The target was a DUF397 domain-containing protein from Actinomycetes. Its site combined helical surfaces, a stretch of strand and neighbouring loops, and the binder was an antibody Fv. All structures and binding effects described here were predicted by computation, not measured.

Target sequence: MAPTATPRSVFTDWFRSTRSNNGNQCVEVRFDGDAVLIRDSKYRRDPAHRPADEPIITVTAREWSAFLDALRTAHRSPGALTASTAADGHTTLRHGTTVLRYTPPEWDAFLLGVHDGEFDRTALTV

Starting Fv: VH: QVQLVQSGAEVKKPGASVKVSCKAFGYTFTDDYMHWVRQAPGQGLEWVGWIDPENGGANYAQKFQGRVTMTRDTSISTAYMELSRLRSDDTAVYYCARSEDYSSTFFIWGQGTMVTVSS VL: DIQMTQSPSSVSASVGDRVTIACRASESVVKLLNWYQQRPGKAPQLLIYAASKRASGVPSRFSGSGSGTDFTLTINSLQPEDFATYYCQQAFSYRPTFGGGTKLEIK

The two are predicted to dock like this:
């Protein structure tokens, strides 16, 4: 009756593109089962910021995969996770009411990592 | 049917300004960036800048910084490019082109507006 | 800004020929490289995006390849309507830039 197969789950700590030269100014991603979490490493550099208030975008693995494919082909994302460029060159990453802003160097390093496959979710057992 | 329709040809003297319009049809004007690209006679394509129609924010190529202003009127789905202190080498066809948000892929182009700067 | 260099600046070819046009970026644009076709007196039209994907309605004789800094546009079995100018354009940066163009002429 109950299925014996379960979906693959991937768990990581926070990571960033290997192309980033500044760990304090980067797009950071964490895989947590079927969820993908995105944050801005700059948030935690401000001592006035509370960890409980940190804006974190959470998407499904399916939404994440679609978003990465859109970035690789320069298409608009088909889902709720979107990126847009402000007049000053910052990228605004939005999901619902949660917004993260990245400088051009941060976003460029993320894109290089995306095209290198660094943010693709995989579930492998060794 | 998505299209961009531009204003007609202009003849200007050096030192004047020109304002070219681009009216959008068939999509939500504020969803996508509007780019401007120019082409001098017999020359290649040259990016001038973009405007975000939702908030009016704009970014310009370095060589046009200080001489170009991009604006829009969302009530009539129209983008504008104004170029001041015109010189003879500003003689070109000026195109508007639509791209998606952060993407700079120009799927739809206006028909072009010839601007001639002559003494 | 990222500089785009096309070569050759012009090429003469006959109907049925295979033509290859090169585009080089001054720094990596990954696969975010577009090609446009412009016929005389007309606005440019998107031909290839994301280095290798054909825009809607573009014939299969057009193909693009490359990644990083070096890209090519290939036209197999040239047709009379293909005699035009071709431009590459990087879409990696929020400030896009074009190559200088390649004029494809009959003969």
């Amino acid at each position: 009756m109950a299925p014996t197969a379960t979906p693959r789950s991937v768990f990581t700590d926070w990571f960033r593109s290997t192309r980033s030269n500044n760990g304090n100014q980067c797009v950071e991603v964490r895989f947590d089962g079927d969820a993908v979490l995105i944050r801005d490493s700059k948030y935690r550099r401000d001592p006035a910021h509370r960890p409980a208030d940190e804006p974190i975008i959470t998407v499904t693995a399916r939404e994440w995969s679609a978003f990465l494919d859109a970035l690789r082909t320069a298409h608009r994302s088909p889902g709720a996770l979107t990126a847009s460029t402000a007049a000053d060159g910052h990228t605004t990453l939005r999901h619902g009411t949660t917004v993260l802003r990245y400088t051009p160097p941060e976003w460029d390093a993320f894109l290089l990592g995306v095209h290198d496959g660094e943010f693709d979710r995989t579930a492998l057992t060794v | 049917q998505v299209q961009l329709v531009q204003s007609g040809a202009e003849v200007k003297k050096p030192g004047a300004s020109v304002k070219v319009s681009c009216k959008a049809f068939g999509y939500t004007f504020t969803d996508d960036y509007m780019h401007w690209v120019r082409q001098a006679p017999g020359q290649g394509l040259e990016w001038v800048g973009w405007i975000d129609p939702e908030n009016g924010g704009a970014n310009y190529a370095q060589k046009f910084q200080g001489r170009v202003t991009m604006t829009r009127d969302t009530s009539i789905s129209t983008a504008y490019m104004e170029l001041s202190r015109l010189r003879s080498d500003d003689t070109a066809v000026y195109y508007c082109a639509r791209s998606e948000d952060y993407s700079s892929t120009f799927f739809i182009w206006g028909q072009g507006t010839m601007v001639t700067v002559s003494s | 800004d990222i500089q785009m260099t096309q070569s050759p600046s012009s090429v003469s070819a006959s109907v049925g020929d295979r033509v290859t046009i090169a585009c080089r970026a001054s720094e990596s644009v990954v696969k975010l490289l577009n090609w446009y076709q412009q016929r005389p007196g007309k606005a440019p039209q998107l031909l290839i995006y994301a280095a290798s994907k054909r825009a809607s309605g573009v014939p299969s004789r057009f193909s693009g390849s490359g990644s990083g800094t070096d890209f090519t546009l290939t036209i197999n079995s040239l047709q009379p309507e293909d005699f035009a100018t071709y431009y590459c354009q990087q879409a990696f940066s929020y400030r896009p830039t074009f190559g200088g163009g390649t004029k494809l002429e009959i003969k």

The prefixes H: and L: mark the binder's heavy and light chains, and target residues have no prefix. Numbering is sequential along each chain.

## Mutant 1: H:D101V and H:Y102I

Both mutations lay in CDR-H3. H:D101 had formed a salt bridge with R76, while H:Y102 had rested against L71 and A83 and hydrogen-bonded to the H75 backbone. The mutant was predicted to be a better binder than the starting design and became the current lead.

H:V101 now touched S84, and H:I102 kept contact with A83. Compact, branched side chains may have suited this strand, though neither mutation could be credited alone.

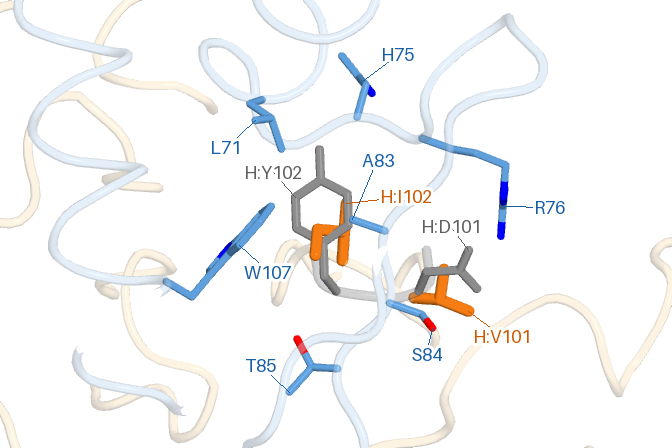
H:D101V and H:Y102I near L71, H75, R76, A83 and S84, with old side chains gray, new ones orange and target residues blue. Here and below, any dashes link polar atoms that lie close in one sampled model; only those that persist from model to model count as bonds in the text.

## Mutant 2: H:V101L and L:F92T

H:V101 had touched S84, and L:F92 in CDR-L3 had covered the helical residues D108, L111 and L112. Predicted recognition of the target was far poorer than in the current lead.

The mutant could not be placed reliably on the target. Threonine was probably too small to cover the two leucines, but the longer side chain at H:101 may also have contributed.

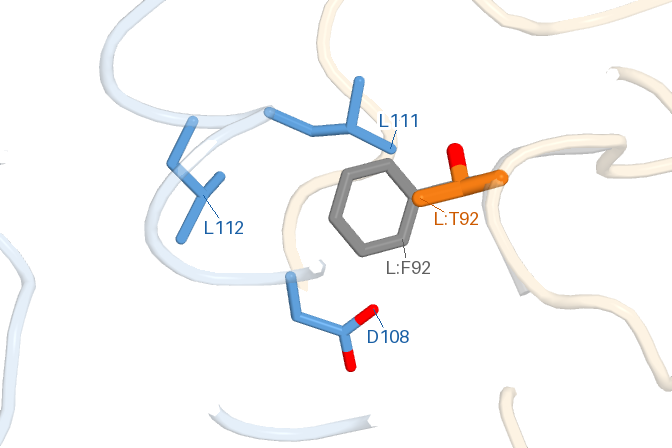
L:F92T beside D108, L111 and L112, with the mutant laid onto the earlier design's pose.

## Mutant 3: H:N59W and L:Y49H

H:N59 in CDR-H2 had touched A87 and hydrogen-bonded to its backbone. The framework residue L:Y49 had lain against H75 and hydrogen-bonded to it. This mutant was computed to bind far more weakly than the current lead.

Its binding geometry was uncertain. Bulky tryptophan and shorter histidine could each have disrupted a hydrogen bond.

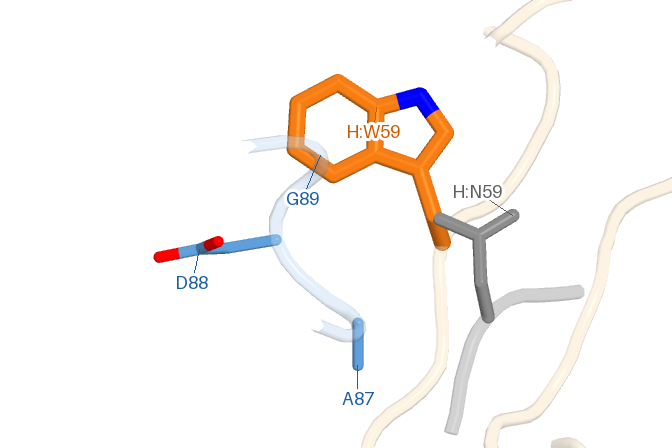
H:N59W near A87, D88 and G89.

## Mutant 4: H:D32Y

H:D32 in CDR-H1 had made a salt bridge with R76. Set against the current lead, H:D32Y came out better in the prediction and was carried forward.

The tyrosine only grazed R76, while H:E100 traded its hydrogen bond to the R76 backbone for a salt bridge. Removing one acid may have freed the arginine to pair with another.

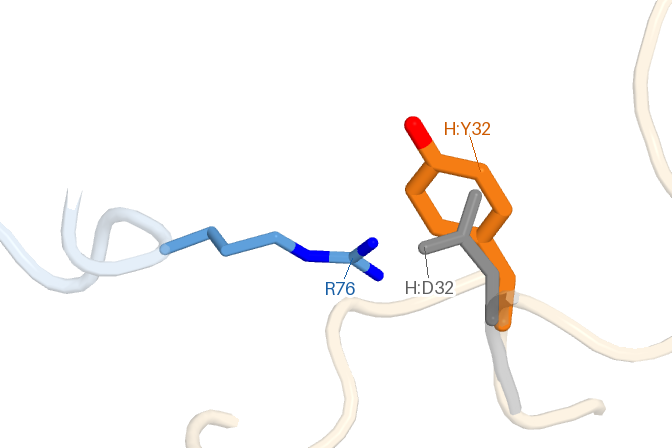
H:D32Y beside R76.

## Mutant 5: H:V101E and H:I102V

In the current lead, H:V101 had touched S84 and shared a backbone hydrogen bond with T85, while H:I102 had contacted A83 and S84. The mutant was predicted to be a far worse binder.

No dependable model of the complex emerged. Burying a charge at H:101 or shortening the side chain at H:102 could have been costly.

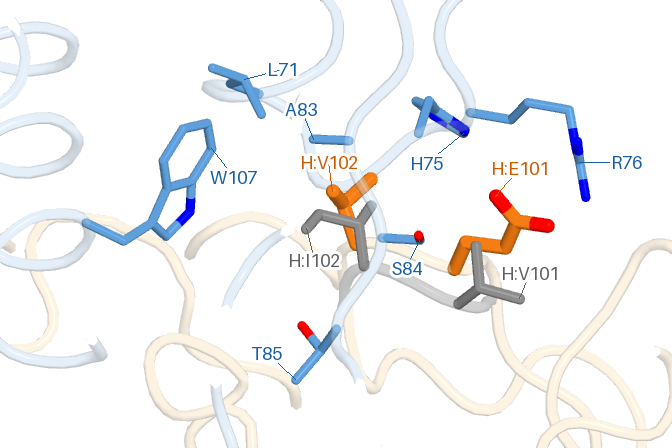
H:V101E and H:I102V near R76, A83, S84 and T85.

## Mutant 6: H:M34I and H:T105P

H:M34 in CDR-H1 had made no lasting target contact, and H:T105 in CDR-H3 had only brushed A74. Modelled recognition was greatly improved over the current lead, and both mutations were kept.

Neither new residue added a contact. However, H:E100 exchanged its R76 salt bridge for hydrogen bonds involving its own backbone and that of R76. H:V101 shifted from S84 to R76, and H:Y33 lost its packing against T85. Proline may have stiffened the loop, or isoleucine improved the packing beneath it, but the contacts alone did not explain so large a gain.

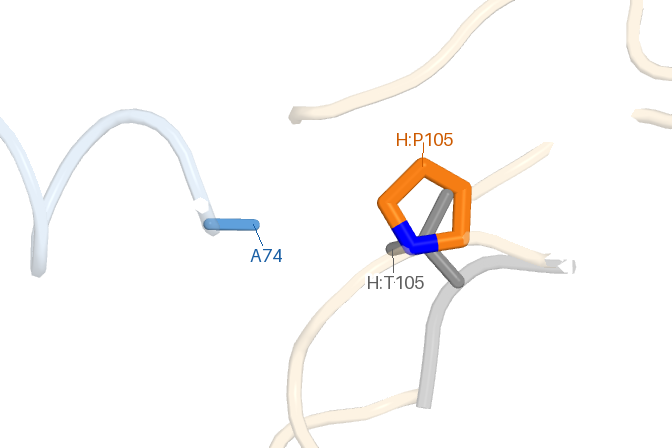
H:T105P beside A74.

## Mutant 7: H:E100A

H:E100 in CDR-H3 had hydrogen-bonded to H75 and R76 and lain along the arginine. The alanine mutant was expected to bind more weakly than the current lead.

Alanine still touched R76, but the hydrogen bonds were gone. H:V101 also lost R76, and L:Y49 lost its hydrogen bond to H75. The glutamate probably organised a polar network around this target loop.

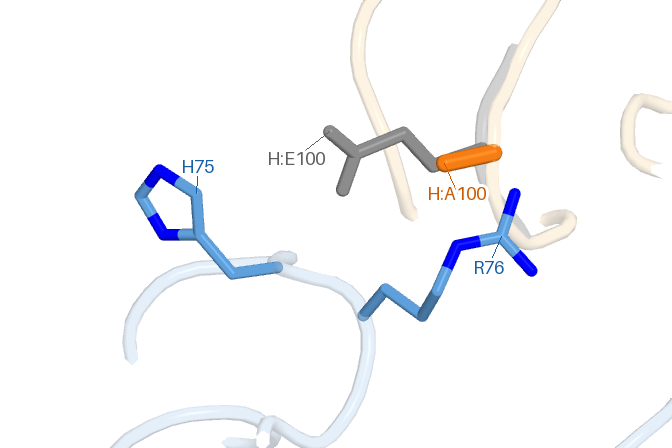
H:E100A beside H75 and R76.

## Mutant 8: H:I102L and L:Y94N

H:I102 had rested on T85, and L:Y94 in CDR-L3 on G89 and P104. Compared with the current lead, the predicted result was far worse.

Leucine retained T85, whereas asparagine left both of tyrosine's partners and touched T85 instead. H:W50 lost T85, and L:Y49 its hydrogen bond to H75, although H:E100 gained packing with H75 and a salt bridge with R76. A small amide seemed a poor substitute for the broad ring.

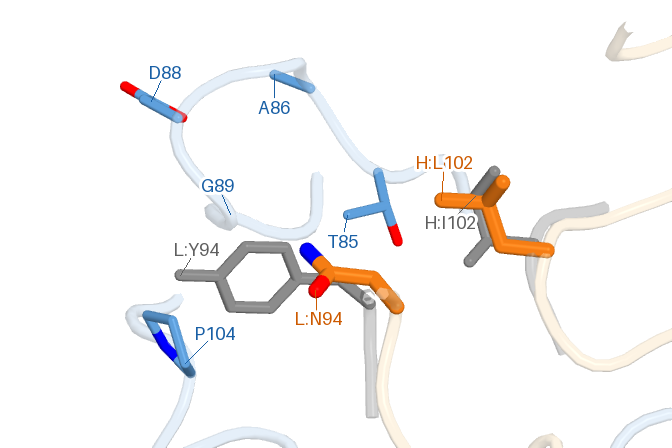
L:Y94N and H:I102L near T85, G89 and P104.

## Mutant 9: H:I102L

Here H:I102, which had touched T85, was changed alone. The mutant was modelled as a worse binder than the current lead.

Leucine still reached T85, but H:W50 lost T85 and A86, and H:E100 swapped its bond to the R76 backbone for a salt bridge. Moving the side-chain branch apparently disturbed neighbouring contacts. The larger loss in mutant 8 suggested that L:Y94N had carried an additional cost.

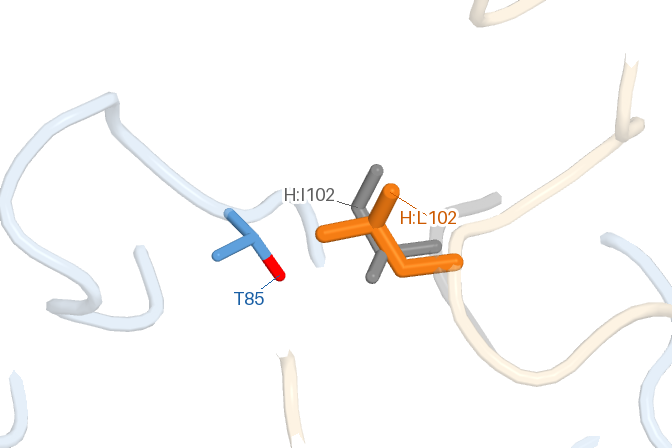
H:I102L beside T85.

## Mutant 10: H:Y32H and L:K53I

H:Y32 had scarcely reached R76, and L:K53 in CDR-L2 had leaned on T73. Predicted recognition was about equal to that of the current lead, which was retained.

Both replacements reproduced the old contacts. Histidine probably sufficed as another largely neutral ring, and T73 seemed not to need lysine's charge, although opposing effects could have cancelled.

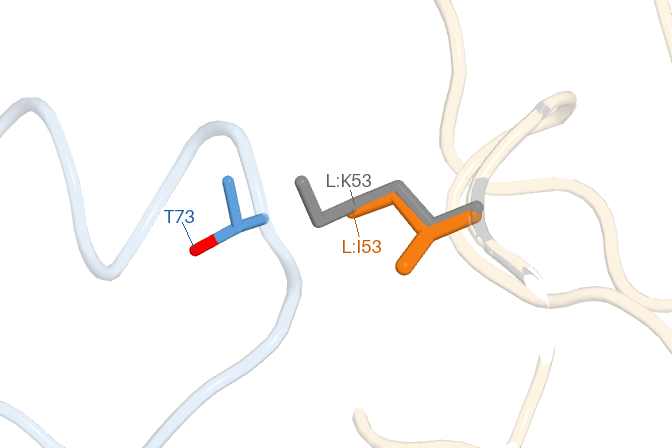
L:K53I beside T73.

## Mutant 11: H:Y32K and H:A58S

H:Y32 had made only marginal contact with R76, as had H:A58 in CDR-H2 with A87. This mutant was computed to bind much more weakly than the current lead.

Serine remained marginal, but lysine brought a positive charge close to R76. H:E100 gained a salt bridge with R76, and L:Y49 lost its hydrogen bond to H75. Charge repulsion was the likeliest cause, though lysine was not tested alone.

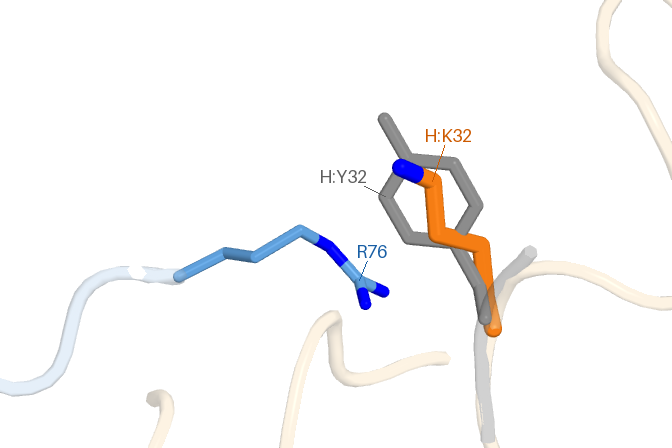
H:Y32K beside R76.

## Mutant 12: L:S28I

L:S28 in CDR-L1 had just brushed L112. Against the current lead, the mutant was predicted to be roughly equivalent and was not adopted.

Isoleucine made fuller contact with L112. This peripheral contact perhaps buried too little surface to matter.

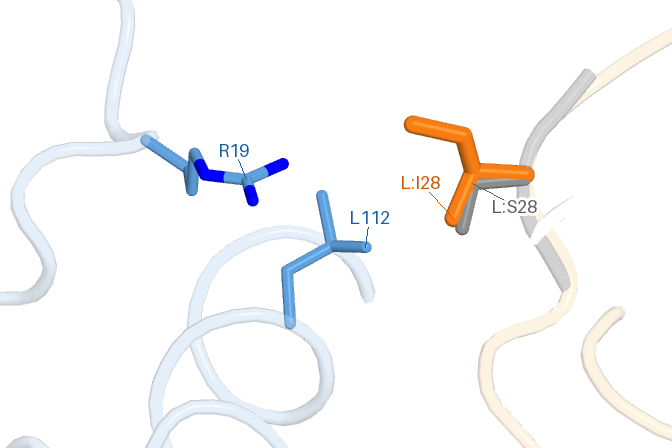
L:S28I near R19 and L112.

## Mutant 13: H:Y33A and L:Y49W

H:Y33 in CDR-H1 had hydrogen-bonded to the T85 backbone, and L:Y49 had held H75 by packing and a hydrogen bond. The mutant was predicted to be a far worse binder than the current lead.

Alanine made no steady contact, and tryptophan touched H75 without the hydrogen bond. H:W50, L:L32 and L:A50 lost T85, A74 and T73 respectively. New contacts from H:E100 and L:Y94 apparently could not make up for these losses.

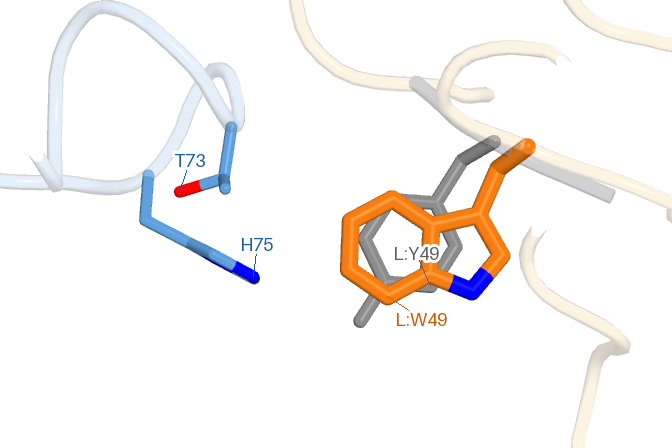
L:Y49W beside T73 and H75.

## Mutant 14: L:L32N and L:Y94N

L:L32 in CDR-L1 had sat against A74 and H115, and L:Y94 against G89 and P104. Computed recognition was much poorer than in the current lead.

The model gave no trustworthy placement. Two polar amides probably removed useful nonpolar packing, consistent with the earlier result for L:Y94N.

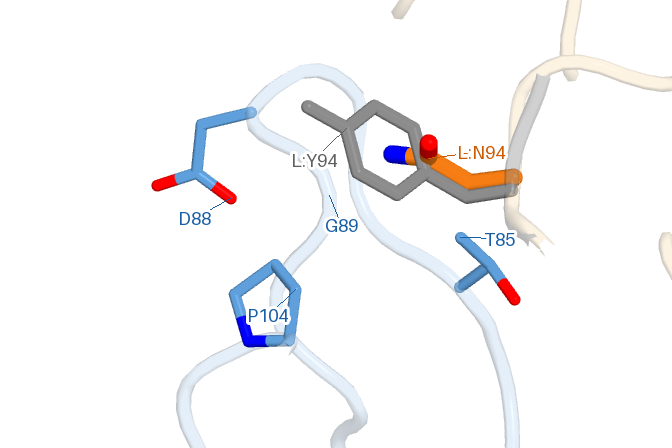
L:Y94N near T85, D88, G89 and P104, with the mutant laid onto the earlier design's pose.

## Mutant 15: H:N59L and L:L32Y

H:N59 had hydrogen-bonded to the A87 backbone, and L:L32 had contacted A74 and H115. This mutant was expected to bind far more weakly than the current lead.

Its contacts could not be assigned reliably. A leucine side chain could not supply asparagine's hydrogen bond, and tyrosine may have crowded the space at L:32.

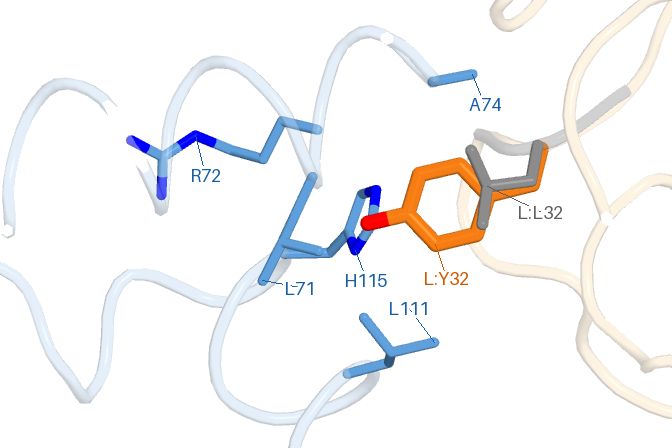
L:L32Y near L71, A74, L111 and H115, with the mutant laid onto the earlier design's pose.

## The resulting design and the target's preferences

The best design overall was mutant 6, carrying H:D32Y, H:M34I, H:D101V, H:Y102I and H:T105P with an unchanged light chain. It was predicted to bind far better than the start, and its interface was modelled with confidence.

Final Fv: VH: QVQLVQSGAEVKKPGASVKVSCKAFGYTFTDYYIHWVRQAPGQGLEWVGWIDPENGGANYAQKFQGRVTMTRDTSISTAYMELSRLRSDDTAVYYCARSEVISSPFFIWGQGTMVTVSS VL: DIQMTQSPSSVSASVGDRVTIACRASESVVKLLNWYQQRPGKAPQLLIYAASKRASGVPSRFSGSGSGTDFTLTINSLQPEDFATYYCQQAFSYRPTFGGGTKLEIK

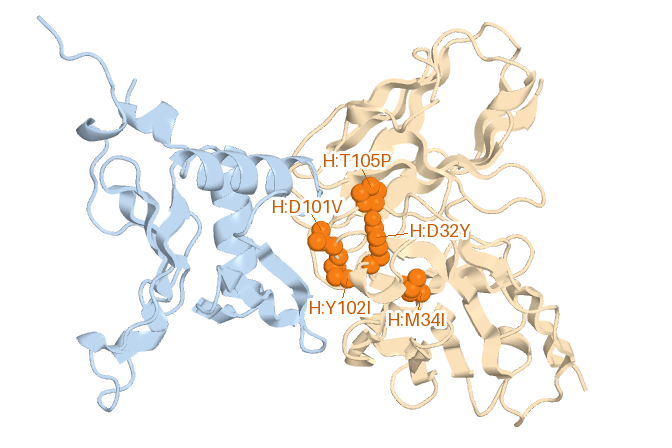
The final complex, with the target pale blue, the binder pale orange and side chains that differ from the start as orange spheres.

At the target's H75–R76 loop, the predictions favored hydrogen bonding from glutamate H:E100 and, less directly shown, tyrosine L:Y49, with a neutral ring at H:32. Along R76 and T85–A87, they favored the β-branched pair H:V101 and H:I102, alongside the broad ring of H:W50 and hydrogen bonds from H:Y33 and H:N59 to the target backbone. H:I34 and H:P105 were favored together despite making almost no contact.

On the light-chain side, the predictions favored keeping nonpolar packing: leucine at L:32 against A74 and H115, phenylalanine at L:92 against L111 and L112, and tyrosine at L:94 against G89 and P104. Most of these preferences came from paired mutations, so individual contributions remained uncertain.

The predictions argued against charge at H:32, alanine at H:100 and leucine at H:102, and probably against glutamate at H:101, shrinking the contacting aromatic rings or replacing the hydrogen-bonding side chains. A salt bridge to R76 was not enough in itself, since it appeared in several mutants predicted to bind more weakly.